# Reading a minibinder interface, mutation by mutation

The target is an HPt domain-containing protein from Flavobacteriaceae: MKYSLDKLNELSGGDNEFNASVIETFLLETPEDLAKLQKSVSNKEFDLIYQFAHKIKPNADLLGIETVREHMLAMEGHARGDKDIDAINSLLKEAESELQNAFSEFKAYLR

The starting binder is a 75-residue minibinder: SPESREEKLRALAEAVERLREKLRRAGSGEERRRLRRALSYAEALLTGAIRNPNVDLDVVSEAIESRVEAAEAAQ

Modelled complex:
């Protein structure tokens, strides 16, 4: 799998059942959080952009989805700083692509 | 530091308790399902952090606290 589980394994002590539950939570929650983030960006609701980027970021970090972690962090910065909506849109497009790949890979991992 | 880690773990336990309280007061079935999932996830992360002292608590803290924030914003 493209994504490293080193951080998750440090947390779980290598417990496969624990790891699966964390991955299942990611797969259940993140599509909805991403949809809310997309809507917030579309509406230029910067406090909500921050909120949903902030929620997605630690799950991406824990699961080794490094590009998404970095893009969420950058979106947080723009949302509370310069409010550069074009930069936010560009970061969102890239994060969407990586998240779709992560959803596919983690679903296969759980099989 | 052990004191810093202990303080962080205590704050996380309090955050988990806030999720439990919200679940006890939840009215709708959809809200209860969301809170139950959030609580189960937060409890798992806290348990892992307690059992594995080398874990980076910043990641765990952000994961738990973001769920508390989301639950509070939904009110």
């Amino acid at each position: 799998m493209k994504y490293s589980l080193d951080k998750l394994n440090e947390l779980s002590g290598g417990d496969n059942e624990f790891n699966a539950s964390v991955i299942e939570t990611f797969l259940l929650e993140t599509p909805e959080d991403l949809a809310k983030l997309q809507k917030s960006v579309s509406n230029k609701e910067f406090d909500l952009i921050y909120q949903f980027a902030h929620k997605i970021k630690p799950n991406a970090d824990l699961l080794g989805i490094e590009t998404v972690r970095e893009h969420m962090l950058a979106m947080e910065g723009h949302a509370r700083g310069d409010k550069d909506i074009d930069a936010i849109n560009s970061l969102l497009k890239e994060a969407e692509s990586e998240l779709q790949n992560a959803f596919s890979e983690f679903k296969a991992y759980l099989r | 530091s052990p004191e810093s880690r202990e303080e962080k773990l205590r704050a996380l336990a309090e955050a988990v308790e806030r999720l439990r309280e919200k679940l006890r007061r939840a009215g709708s079935g959809e809200e209860r399902r969301r809170l139950r999932r959030a609580l189960s996830y937060a409890e798992a992360l806290l348990t892992g952090a307690i059992r594995n002292p080398n874990v980076d608590l910043d990641v765990v803290s952000e994961a738990i606290e973001s769920r508390v924030e989301a639950a509070e914003a939904a009110q």

The site lies mostly on target helices. It combines nonpolar side chains (Leu11, Phe18, Val22, Pro58, Leu62) with acidic ones (Glu29, Asp33, Asp61) and basic ones (Lys55, Lys57). The binder meets it with helices 2 and 3 and the loop between them.

All structures and binding changes here are computed predictions, unconfirmed by experiment. Every mutation is in the binder, and each design is compared with its parent, the best design so far.

## 1. Arg37Tyr and Glu62Met

Arg37, in helix 2, rests against target Leu28. Glu62, in helix 3, touches target Pro58 and forms a salt bridge with Lys57. What happens when both lose their charge?

Result: The design ranks far worse, with no reliable placement on the target. Losing the salt bridge may matter, but the two mutations cannot be separated here.

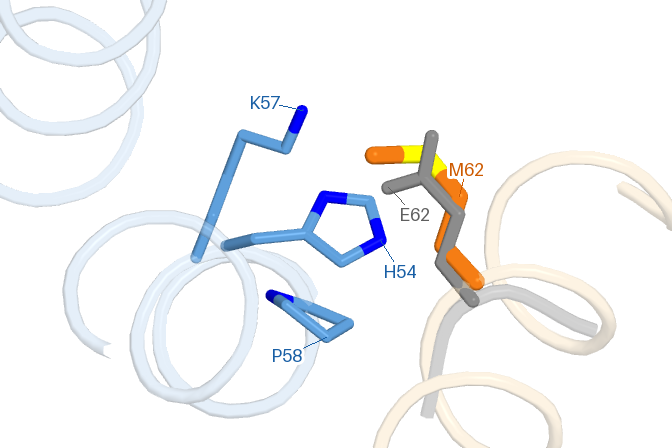
Glu62Met beside target His54, Lys57 and Pro58, with the old side chain gray, the new one orange and target residues blue. The close-ups each come from a single predicted structure, whose polar contacts are dashed; the discussion ignores those that don't recur across predictions.

## 2. Glu62Lys

How does reversing the charge of Glu62, the partner of target Lys57, play out?

Result: Computed binding goes down sharply, and the pose becomes uncertain. Attraction to Lys57 probably turns into repulsion. Both designs that remove this acid fare badly, suggesting that it matters.

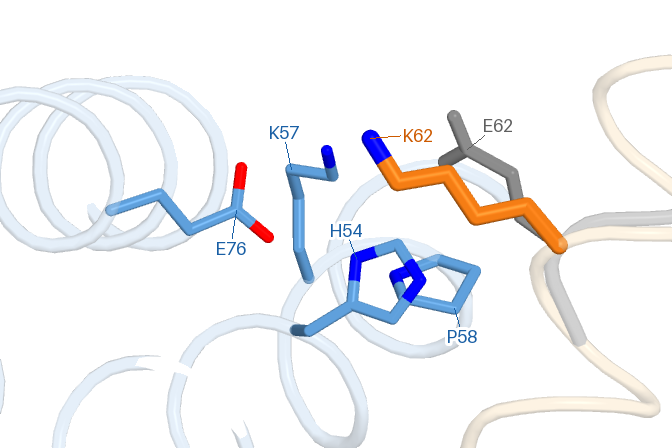
Glu62Lys, laid onto the parent's pose, with target His54, Lys57, Pro58 and Glu76.

## 3. Leu45Phe

Leu45, in helix 2, contacts target Leu11. What does an aromatic ring do here?

Result: The design ranks worse. Phe45 reaches target Leu11, Phe18, Val22 and Leu62, but binder Tyr41 loses target Val22, and binder Ala44 loses Phe18. The ring may crowd its neighbours, so a wider reach need not mean a better fit.

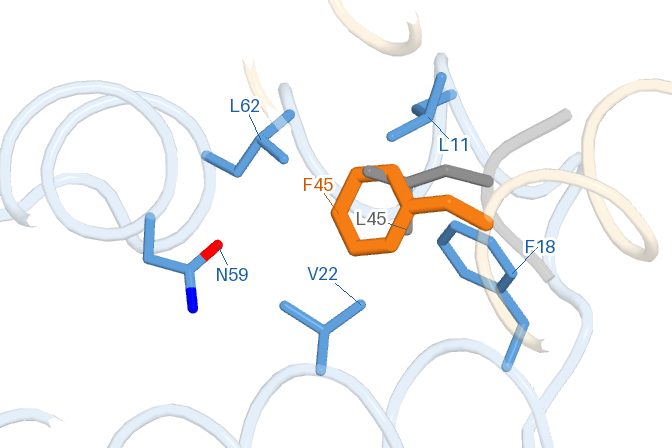
Leu45Phe among target Leu11, Phe18, Val22, Asn59 and Leu62.

## 4. Ala49His

Ala49, in helix 2, only grazes target Leu11. How does a larger, more polar residue fare?

Result: The modelled interface deteriorates. His49 still just brushes Leu11. Binder Arg51 gains a salt bridge to target Asp15, but binder Leu45 loses its contact with Leu11. Histidine may disturb the local packing without adding any.

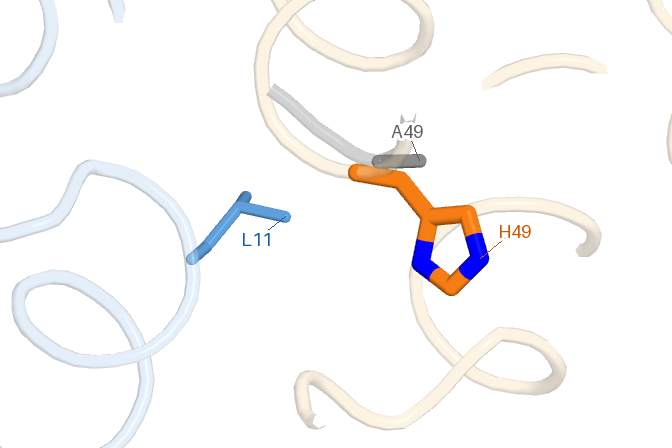
Ala49His next to target Leu11.

## 5. Arg37Trp and Ser66Asp

Arg37 leans on target Leu28, and Ser66, in helix 3, on target Lys55. What follows from a large ring at the first and an acid at the second?

Result: The pair is predicted to be very harmful, leaving no dependable binding mode. Tryptophan's bulk or the cost of burying aspartate could be responsible; neither is tested alone.

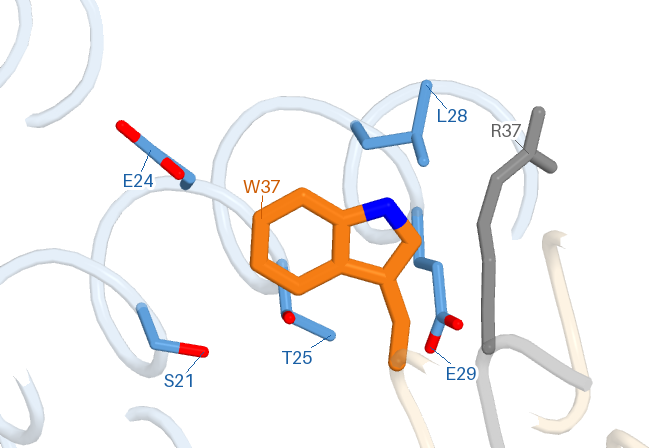
Arg37Trp with target Ser21, Glu24, Thr25, Leu28 and Glu29.

## 6. Leu45Trp and Ser66His

Leu45 touches target Leu11, and Ser66 touches target Lys55. What if both become rings?

Result: This design ranks far worse and finds no convincing pose. Crowding at position 45 would agree with the phenylalanine result, though His66 may contribute.

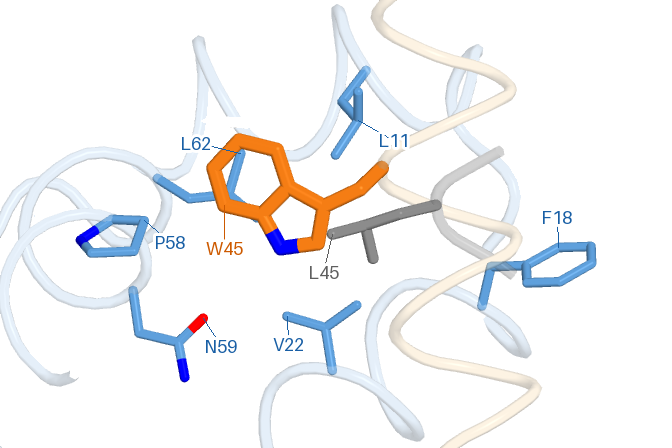
Leu45Trp with target Leu11, Phe18, Val22, Pro58, Asn59 and Leu62.

## 7. Ala70Glu

Ala70, in helix 3, sits against target Lys55. How does an acid fit there?

Result: Computed binding goes up, and this design becomes the parent. Glu70 keeps the contact and adds a salt bridge to Lys55. That attraction apparently outweighs two new like-charge approaches, Glu70 to target Asp33 and binder Glu62 to target Asp61.

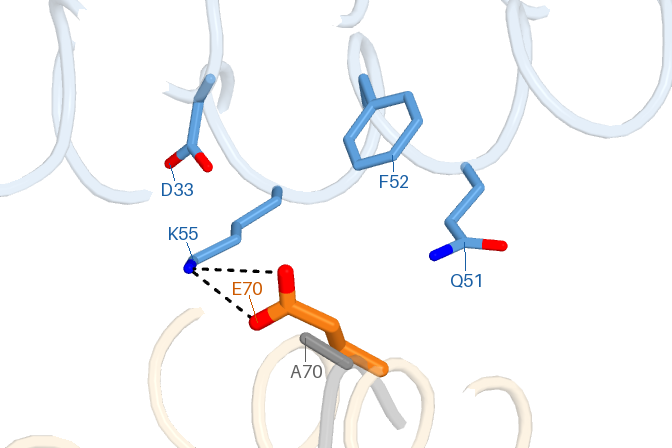
Ala70Glu near target Asp33, Gln51, Phe52 and Lys55.

## 8. Ser66Ala

In this parent, Ser66 lies against target His54. What does removing its hydroxyl do?

Result: The modelled interface improves, and Ala66 is kept. It still touches His54, while binder Arg37 gains contact with target Glu29. Alanine favors helices more than serine does and has no polar group to bury, either of which could explain the gain.

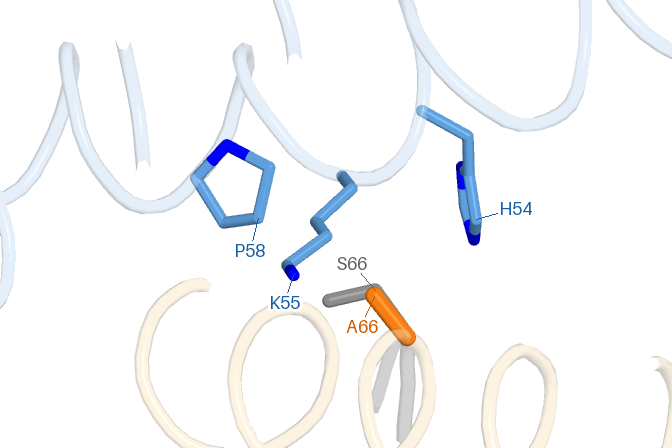
Ser66Ala beside target His54, Lys55 and Pro58.

## 9. Ala63Ile and Arg67Tyr

In helix 3, Ala63 touches target Pro58, while Arg67 forms a salt bridge with target Glu29 but also lies near the positive Lys55. What comes of enlarging one and neutralizing the other?

Result: The design ranks better, and both mutations carry forward. Ile63 spans target Pro58, Asn59 and Leu62. Tyr67 hydrogen-bonds to Glu29 and lies against both Glu29 and Lys55. Fuller packing and relief of repulsion plausibly outweigh the lost salt bridges, including one from binder Arg34 to target Glu32. Neither mutation can take the credit alone.

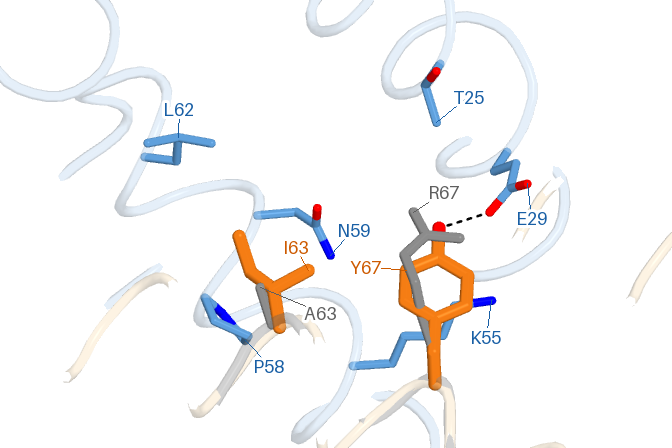
Arg67Tyr and Ala63Ile with target Thr25, Glu29, Lys55, Pro58, Asn59 and Leu62.

## 10. Pro2Ala

Pro2, in the loop that starts the binder, makes no lasting contact with the target. Does its identity matter?

Result: The mutation is predicted to be harmless but brings no gain, so the parent stays. Ala2 likewise has no stable partner on the target.

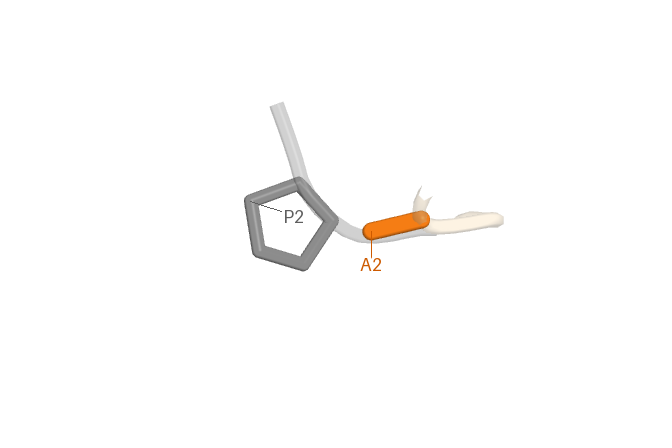
Pro2Ala, with no target residue near enough to draw.

## 11. Ala66Val

Ala66 now rests against target Lys55. How does a branched side chain compare?

Result: The design ranks about level with the parent, which keeps alanine. Val66 touches both His54 and Lys55 on the target. Valine's poorer fit to a helix may cancel the added contact.

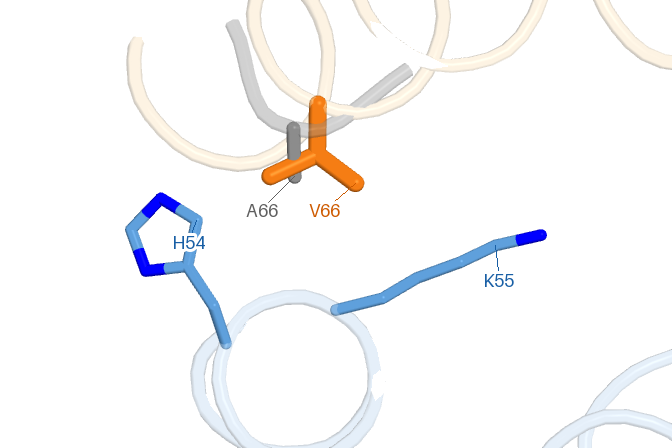
Ala66Val against target His54 and Lys55.

## 12. Leu45Ala and Glu70Ile

Leu45 now only skims target Leu11 and Leu62. Glu70 forms its salt bridge with target Lys55, close to Asp33. What happens when the first shrinks and the second turns nonpolar?

Result: The modelled interface deteriorates severely, and no trustworthy pose remains. Isoleucine cannot form the salt bridge, and alanine may leave a cavity, but their shares are unknown.

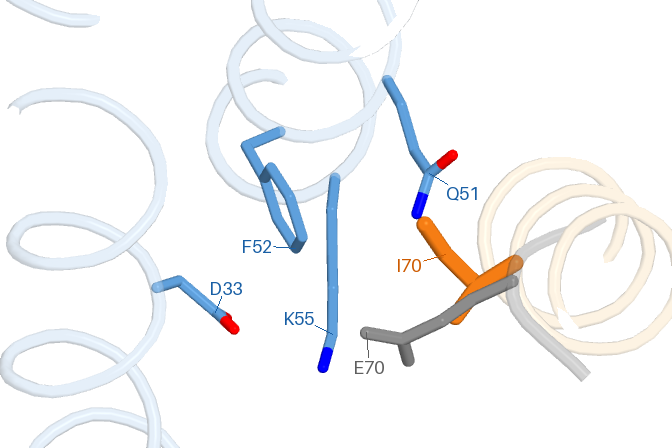
Glu70Ile near target Asp33, Gln51, Phe52 and Lys55.

## 13. Ala44Leu and Val55Ala

Ala44, in helix 2, hardly reaches target Phe18. Val55, in the loop, contacts target Leu11. What if one grows while the other shrinks?

Result: Computed binding goes up, giving a new parent with both mutations. Leu44 settles against Phe18, and Ala55 retains Leu11. In the binder loop, Asn54 now touches target Glu10 and Asp56 forms a salt bridge with target Lys7. Leucine may cover the aromatic ring better while alanine lets the loop move closer, though only the pair is tested.

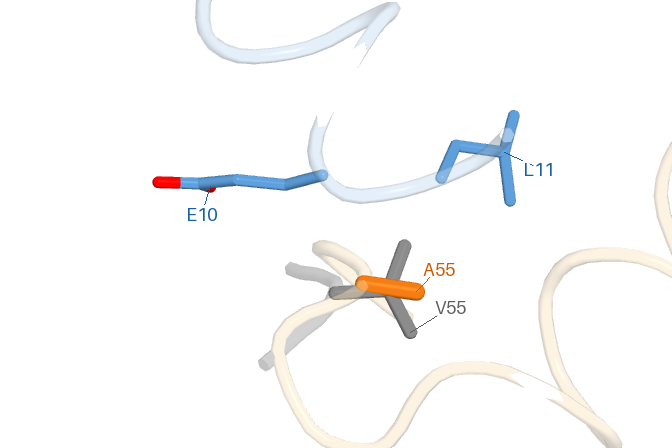
Val55Ala beside target Glu10 and Leu11.

## 14. Arg37Gln

Arg37 touches target Leu28 and now forms a salt bridge with Glu29. How does a neutral amide compare?

Result: Computed binding is essentially unchanged, and arginine stays. Gln37 only brushes target Thr25 and Glu29, and binder Tyr41 loses its hydrogen bond to target Asn59. The contacts do not explain why these losses cost so little.

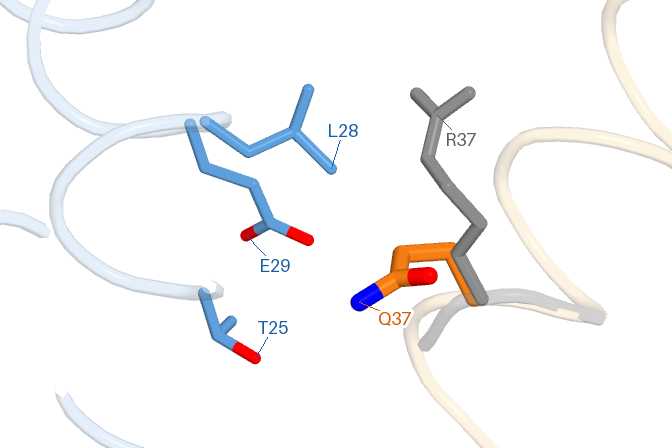
Arg37Gln with target Thr25, Leu28 and Glu29.

## 15. Val59Thr

Val59, in helix 3, contacts target Pro58, Asp61 and Leu62. What does swapping a methyl for a hydroxyl do?

Result: The swap is predicted to be harmless, without displacing the parent. Thr59 keeps Pro58 and Leu62 and hydrogen-bonds to Asp61. Binder Asp56 also ends up near Asp61, and this repulsion may offset the new bond.

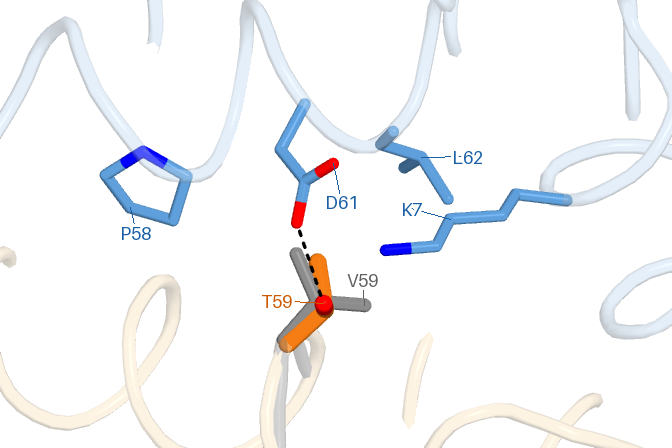
Val59Thr with target Lys7, Pro58, Asp61 and Leu62.

## 16. Arg34Lys

In this parent, Arg34 of helix 2 forms a salt bridge with target Glu32 and sits near the positive Lys36. Does the choice of basic residue matter?

Result: The design ranks about the same, and arginine remains. Lys34 reproduces both the attraction and the repulsion, so the two seem interchangeable here.

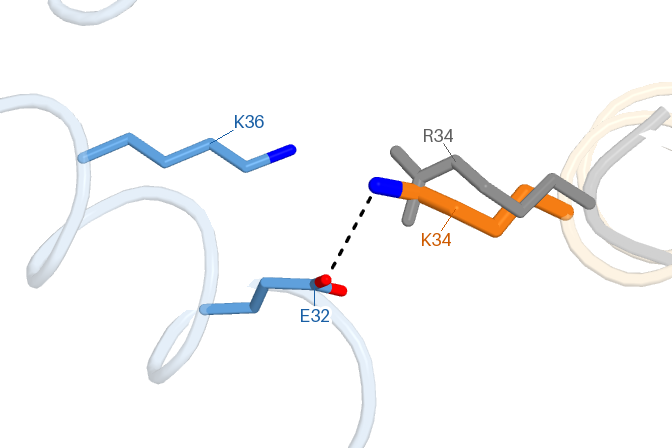
Arg34Lys near target Glu32 and Lys36.

## What this target wants from a binder

The best design is design 13, carrying Ala44Leu, Val55Ala, Ala63Ile, Ser66Ala, Arg67Tyr and Ala70Glu. It ranks far better than the start, and its interface is predicted with confidence.

Its sequence is: SPESREEKLRALAEAVERLREKLRRAGSGEERRRLRRALSYAELLLTGAIRNPNADLDVVSEIIEAYVEEAEAAQ

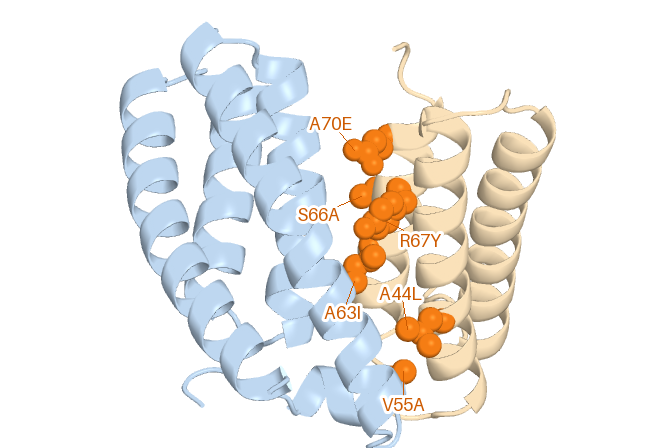
The final complex, with the target pale blue, the binder pale orange and side chains that differ from the start as orange spheres.

The predictions favor well-fitted nonpolar contacts: binder Leu44 on target Phe18, Ala55 on Leu11, and Ile63 over Pro58 and Leu62, each introduced as part of a pair. Binder Tyr41, never varied, covers target Val22 and Thr25. Position 59 accepts valine or threonine, and position 66 suits alanine or valine.

Around the target's lysines, they favor acidic or neutral partners. Binder Glu70 forms salt bridges with target Lys55 and Lys36 in the final model, while Tyr67 lies between target Glu29 and Lys55. Binder Glu62 appears worth keeping, although its bridge to Lys57 is absent from the final contacts. Binder position 34 takes either arginine or lysine, and position 37 tolerates glutamine.

The predictions argue against lysine at binder position 62, phenylalanine in place of Leu45, and histidine at 49. Rings at 37, tryptophan or alanine at 45, methionine at 62, aspartate or histidine at 66, and isoleucine at 70 also call for caution, though each fares badly only alongside another mutation.